Nanobody design against a Nocardia MmcQ/YjbR family protein

The target was a MmcQ/YjbR family DNA-binding protein from Nocardia.

Target sequence: MPIFKVAGKLFLTLPEEETSMAVRCPIVDRDELVLAEPAKFWIADHEANNPWVRVRLAALDDREELTAIVTDSWRLAAPRALLEDAGS

Starting nanobody, numbered sequentially along the chain: QVKLEESGGGLVQAGGSLRLSCAASGSTSSIASMGWFRQAPGKEREFVADIILSGGSTYYADSVKGRFTIYRDNYKNTVYLQMNSLKPEDTAVYYCNADLPYPPYEYWGQGTQVTVSS

A model of the two together, with the target as the first chain:
């Protein structure tokens, strides 16, 4: 099961079949995403209090959308010094 | 649920050594990695080292490379941080962390103080 970290912090995991991913997302924002786009986003069992969201990869329209979702998660995990260098 | 307990902190003179331990208990079979972060007063918590439990790959912050070694016991869910050539700037509360990948959870210990006197 692939995991991805920045400075020791997890920001992306894939299940064994790699048809979905989990990314960091503040709970309020996550809940809005799931309501607005349930075909793309959901909350898995036992994850209600965990600031992560599940994403169906096949439901994403393009690489730019995928990159934006992953980049947002990376920014939530990255230390401030790295964020200053990376810009936004 | 995973519970992490750090031990081994203390006061040591510059140039000295300490070994930190982090014991994981509870639902530990799914832990993908364990590691150490540290936080000095008024500073952001910073990465120190981690170990990926499958395969044993280790990663270190630049500030500790060559001085600190992370390793695990093959038969326990316990991870160690051997800290050598300690400097006053290593003074911090050291936190153990464990990451589960599916579902993605991160667990933290309560911390152990390391104080390096000059």
């Amino acid at each position: 099961m692939p995991i991805f970290k920045v400075a020791g912090k997890l920001f992306l995991t894939l299940p064994e079949e790699e048809t979905s991913m989990a990314v960091r997302c503040p709970i309020v924002d996550r809940d809005e995403l799931v309501l607005a786009e349930p075909a793309k986003f959901w909350i898995a069992d036992h994850e209600a209090n965990n600031p992560w969201v599940r994403v169906r990869l096949a439901a994403l329209d393009d690489r730019e959308e995928l990159t934006a979702i992953v980049t947002d998660s990376w920014r939530l995990a990255a230390p401030r010094a790295l964020l200053e260098d990376a810009g936004s | 649920q995973v519970k992490l307990e750090e031990s081994g902190g203390g006061l040591v003179q510059a140039g000295g050594s300490l070994r930190l331990s982090c014991a994981a208990s509870g639902s530990t079979s799914s832990i993908a990695s364990m590691g150490w972060f540290r936080q000095a007063p008024g500073k952001e918590r910073e990465f120190v080292a981690d170990i990926i439990l499958s395969g044993g790959s280790t990663y270190y912050a630049d500030s500790v490379k060559g001085r600190f070694t992370i390793y695990r016991d093959n038969y326990k869910n316990t991870v160690y941080l051997q800290m050598n050539s300690l400097k006053p700037e290593d003074t911090a509360v050291y936190y153990c962390n464990a990451d589960l990948p599916y579902p993605p959870y991160e667990y933290w210990g309560q911390g152990t103080q390391v104080t390096v006197s000059s």

Structures and outcomes alike are in silico predictions, drawn from a model's assessment of the interface rather than from measurement.

The first round made the edit P104S in the binder's CDR3, and the variant ranked higher than the starting sequence. Proline had rested against target A22 and W52, with a backbone hydrogen bond to target N50. Serine gave up A22, kept the other contacts, and added a backbone hydrogen bond to target E47 and side-chain bonds to target E47 and R54. Its small hydroxyl probably suited these charged neighbors, and the surrounding loop also rearranged, with binder Y102 now hydrogen bonding to the backbone of target D45. This variant became the parent sequence.

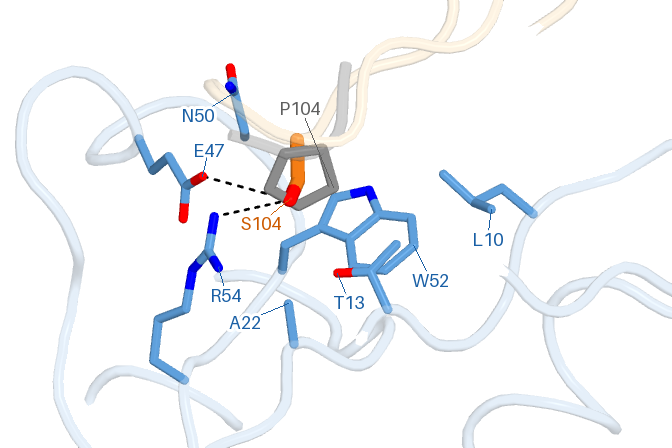
P104S near target E47, N50, W52 and R54, with the old side chain gray, the new one orange and target residues blue. In every panel, a dashed line is a polar contact in that particular model; the description keeps to bonds found in a majority of the models.

The second round combined Y105F and E106L in CDR3 and ranked far lower. Binder Y105 had lain against target N50, while E106 formed salt bridges with target K9 and R24. The variant could not be placed reliably on the target. Losing a carboxylate beside two basic residues was a plausible cause, though the tyrosine hydroxyl disappeared at the same time. Neither edit was kept.

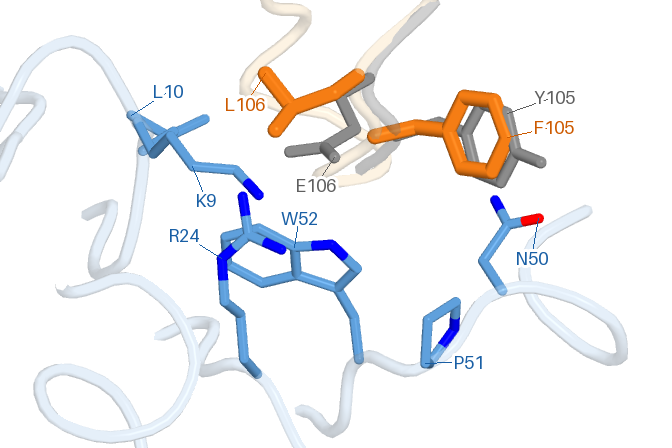
Y105F and E106L, laid onto the parent's pose near target K9, R24 and N50.

Y102W, in round three, was predicted to destabilize the complex severely. Tryptophan lay against target A44 and R54 but lacked the tyrosine's hydrogen bond to the target D45 backbone. A larger ring apparently could not make up for a well-placed hydroxyl, and tyrosine stayed.

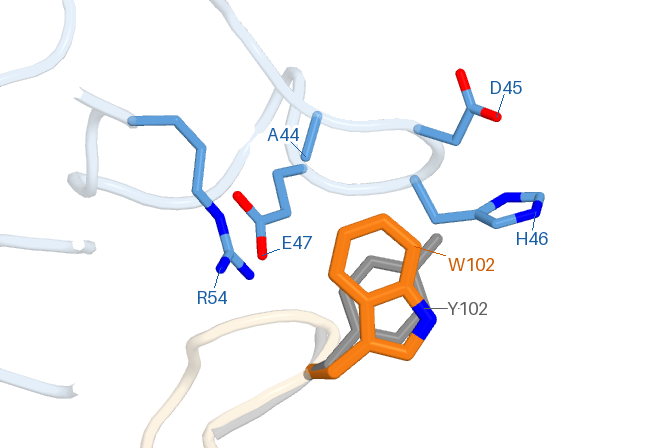
Y102W beside target A44, D45 and R54.

Round four tried D99V, also in CDR3, which was expected to reduce affinity sharply. The aspartate had formed a salt bridge with target K5 and touched target L10. Valine might have suited the leucine but offered no charge to the lysine, which may explain why no dependable binding arrangement emerged. The edit was dropped.

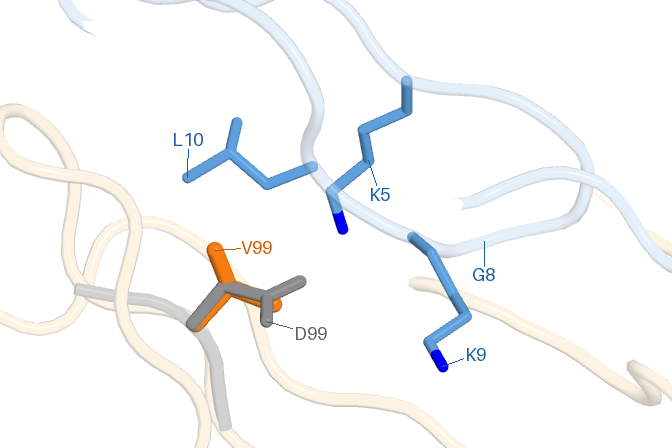
D99V, laid onto the parent's pose near target K5 and L10.

In round five, the CDR3 edits N97E and Y105N together ranked higher. Binder position 97 only grazed target G8, both before and after. At 105, asparagine preserved the contact with target N50 and added a hydrogen bond to it, as an amide readily can. That bond was the more visible explanation, but neither edit was tested alone. Both entered the parent sequence.

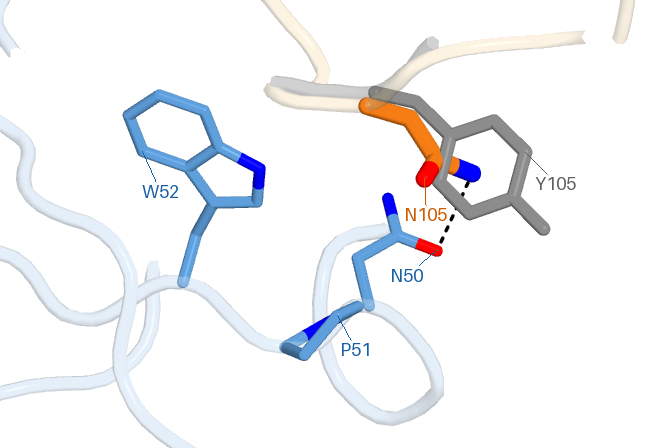
Y105N beside target N50, P51 and W52.

Round six paired Y102F with E106L and was predicted to destabilize the complex greatly. Phenylalanine lacked the hydroxyl that had reached the target D45 backbone, and leucine lacked the charge that had engaged target K9 and R24. The variant had no convincing position on the target. Either loss could have been responsible, and both edits were discarded.

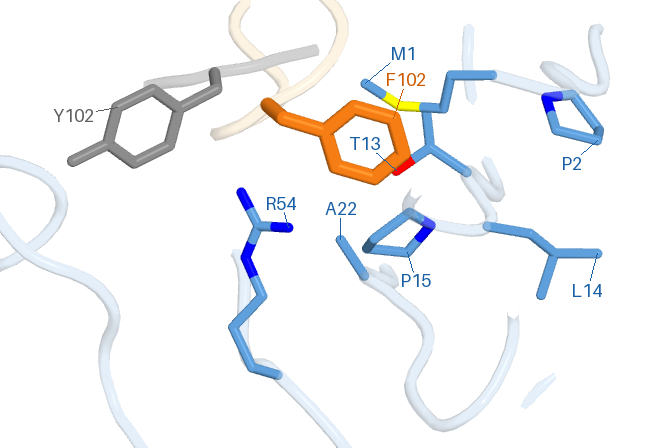
Y102F, laid onto the parent's pose near target M1, P15 and R54.

The seventh round's edit, L100E in CDR3, ranked far below the parent sequence. Both leucine and glutamate merely brushed target L10, so direct contacts did not explain the drop. Nearby, binder Y102 lost its hydrogen bond to target D45 and lay against target R54, while binder P103 gained contact with target E47. Leucine, which was retained, may have helped set the shape of the loop.

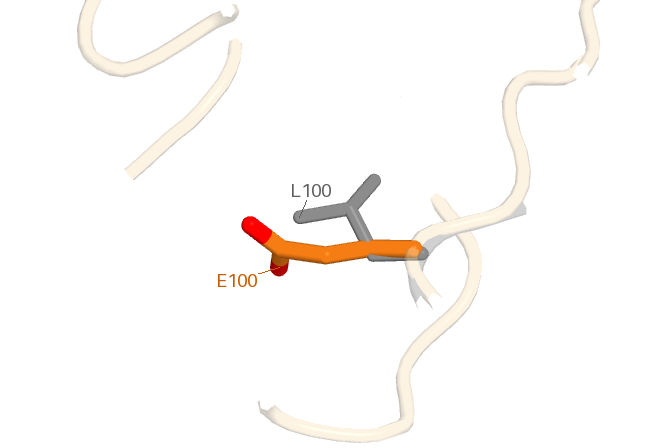
L100E, with no target residue close enough to be drawn.

P103G, in round eight, was expected to reduce affinity greatly. The binder's proline had sat against target H46, and with glycine the model found no settled complex. Glycine removes both a contact surface and the ring that restricts the backbone, so CDR3 may have become too flexible. Proline remained.

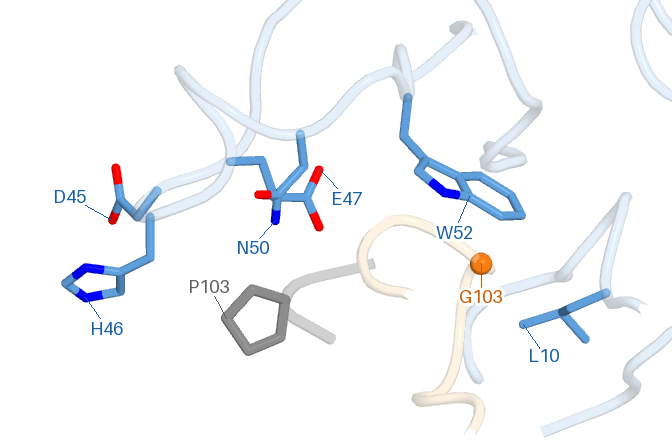
P103G, laid onto the parent's pose near target H46 and E47.

Round nine introduced E97H, which was predicted to stabilize the complex. Where glutamate had barely reached target G8, histidine lay against target K9. Elsewhere, binder I52 in CDR2 met target K5, and binder D99 gained a salt bridge with target R24 and a hydrogen bond to the target L10 backbone. The ring probably offered a better surface for the lysine's long side chain and helped seat the neighboring residues. H97 joined S104 and N105 in the parent sequence.

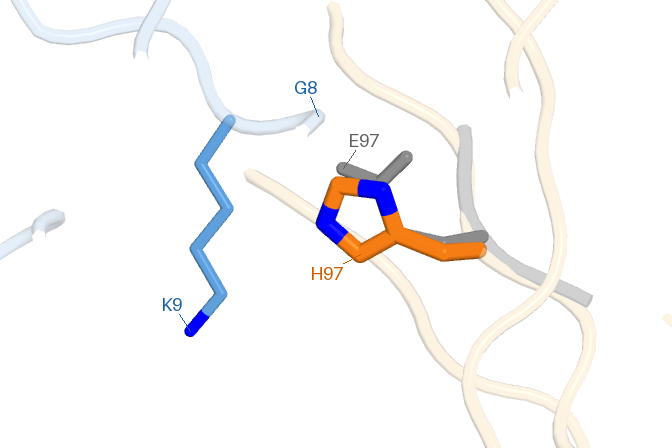
E97H beside target G8 and K9.

The tenth round made D99I and S104V, and the pair ranked lower. Isoleucine touched target K5 and L10 but lost the salt bridges to K5 and R24 and the hydrogen bond to L10. Valine kept the backbone bonds to target E47 and N50 and lay against target E47 and W52, but lost serine's side-chain bonds to target E47 and R54. Binder S33 and I52 also let go of target K5, and H97 of target K9. Nonpolar contact seemed a poor substitute for polar bonds, though the cost could not be divided between the edits. Both were set aside.

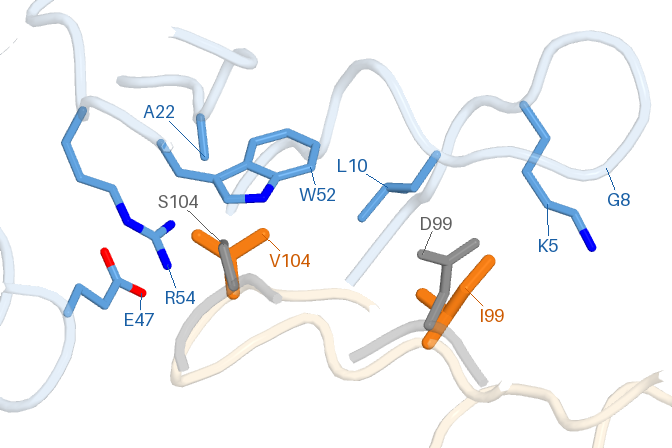
D99I and S104V among target K5, L10, E47, W52 and R54.

With P103L and S104Q, round eleven ranked far lower. The parent's proline had contacted target H46, and its serine had bonded to target E47, N50 and R54; the variant yielded no trustworthy placement. Glutamine, although polar, may have been too long for the serine's site, or the loop may have needed proline's rigidity. The parent sequence was unchanged.

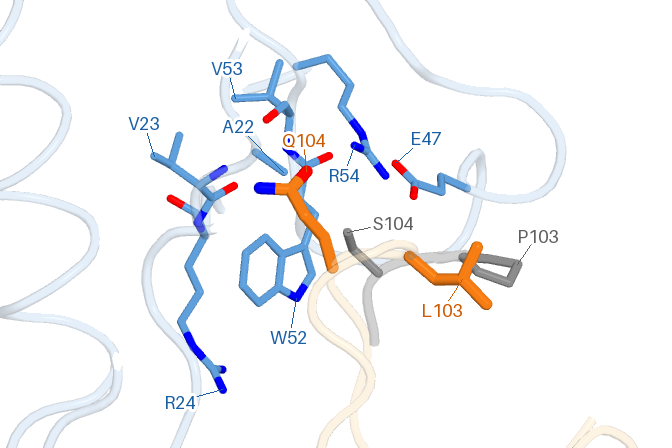
P103L and S104Q, laid onto the parent's pose near target E47, W52 and R54.

Round twelve moved to CDR2 with D50H, an edit predicted to destabilize the complex strongly. Binder D50 had formed a salt bridge with target K5, and with histidine the binding geometry became uncertain. A bulkier ring with no negative charge was probably a poor partner for this lysine, even with binder D99 still present. Aspartate was kept.

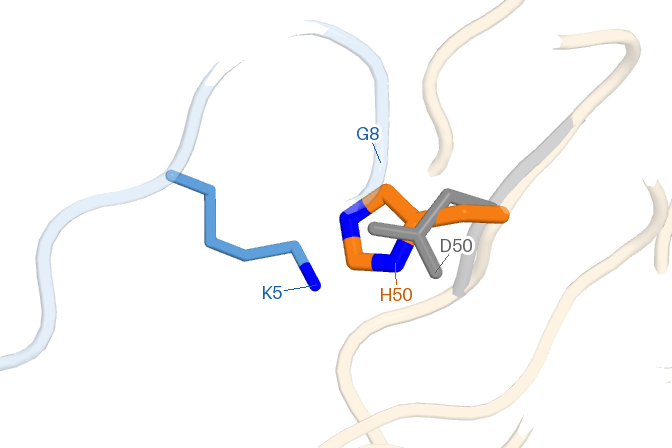
D50H, laid onto the parent's pose near target K5 and G8.

D99V returned in round thirteen on the newer parent sequence, and again ranked far lower. By then the aspartate bridged target K5 and R24 and bonded to the target L10 backbone, none of which a valine side chain could do. The model again failed to settle on a complex, so the edits accepted since round four had evidently not made D99 dispensable. Valine was rejected.

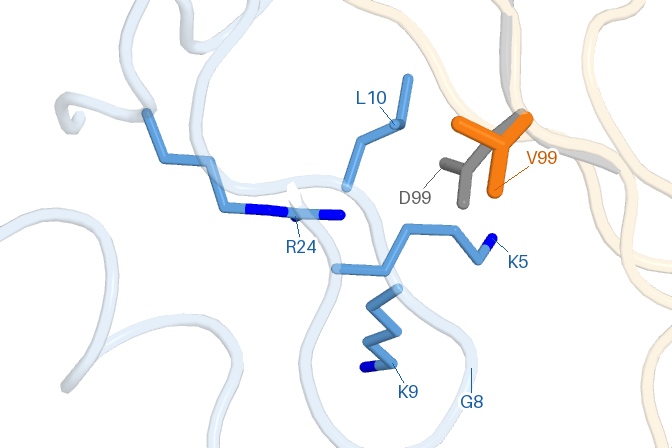
D99V, laid onto the parent's pose near target K5, L10 and R24.

In round fourteen, L100R was expected to reduce affinity. Arginine had no lasting contact with the target, where leucine had grazed target L10. As with L100E, binder Y102 lost its bond to target D45 and binder P103 moved against target E47. Similar shifts from opposite charges suggested that leucine supported the loop's conformation, and it stayed.

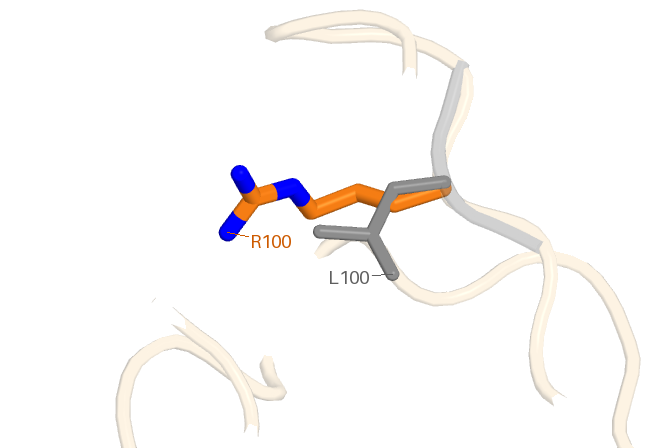
L100R, with no target residue near enough to be drawn.

Round fifteen tested D99M, which ranked far lower and was not kept. Methionine was long and flexible but could not replace the salt bridges to target K5 and R24, and no reliable arrangement was found. Every nonpolar replacement at 99 had fared worse, pointing to a need for the carboxylate. The contacts did not explain why the variant containing isoleucine had suffered less.

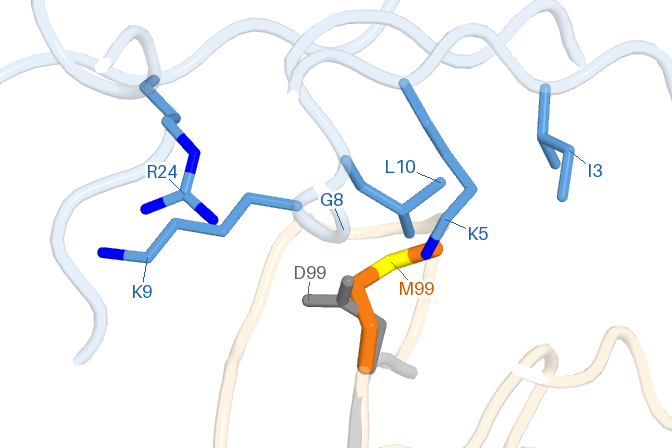
D99M, laid onto the parent's pose near target K5, L10 and R24.

P103Q, in round sixteen, was predicted to destabilize the complex substantially. Glutamine still touched target H46 and added a backbone hydrogen bond to target N50. Farther away, however, binder I52 lost target K5, binder H97 lost target K9, and binder D99 lost its bond to the target L10 backbone. As the glycine and leucine variants had also suggested, proline probably held CDR3 in a shape that served the wider interface. The edit was dropped.

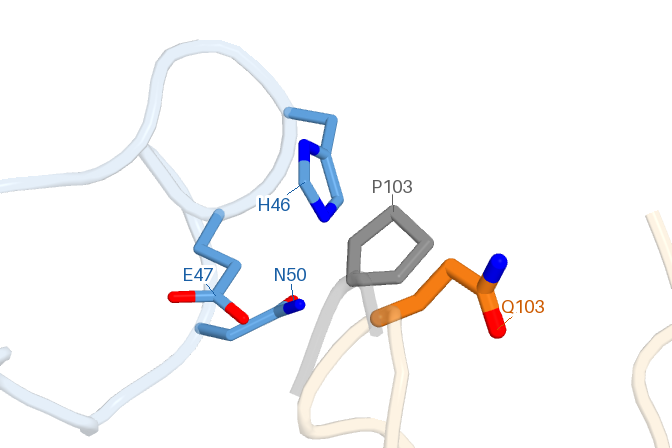
P103Q beside target H46, E47 and N50.

The best design was therefore the parent sequence from round nine, carrying N97H, P104S and Y105N relative to the start. It ranked far higher than the starting nanobody, with moderate confidence in its predicted interface.

Final sequence: QVKLEESGGGLVQAGGSLRLSCAASGSTSSIASMGWFRQAPGKEREFVADIILSGGSTYYADSVKGRFTIYRDNYKNTVYLQMNSLKPEDTAVYYCHADLPYPSNEYWGQGTQVTVSS

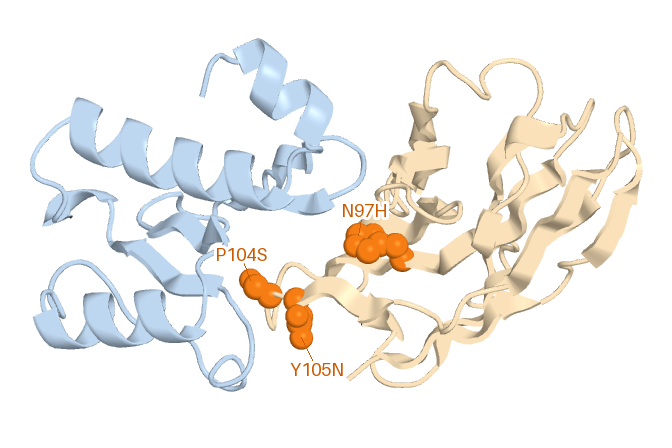
The final complex, with the target pale blue, the binder pale orange and the side chains that differ from the start as orange spheres.

Overall, the predictions favored acidic binder residues facing the target's basic side chains: D50 and D99 for target K5, and D99 and E106 for target R24, although E106 was only ever changed alongside another residue. Binder S33 added a hydrogen bond to K5, and H97 supplied a ring against target K9. The framework residues F37, F47 and W108 covered target A7 to K9, and binder E44 touched target R80, but none of these was varied.

Along the target loop from D45 to N50, the predictions favored precisely placed hydrogen bonding groups: tyrosine at binder 102, a small hydroxyl at 104 that also reached target R54, and, less certainly, asparagine at 105. They also favored keeping binder L100 and P103, probably for loop shape. The changes to avoid were removing the acidic groups, trading polar bonds for hydrophobic bulk, placing a charge at 100, and replacing the proline at 103.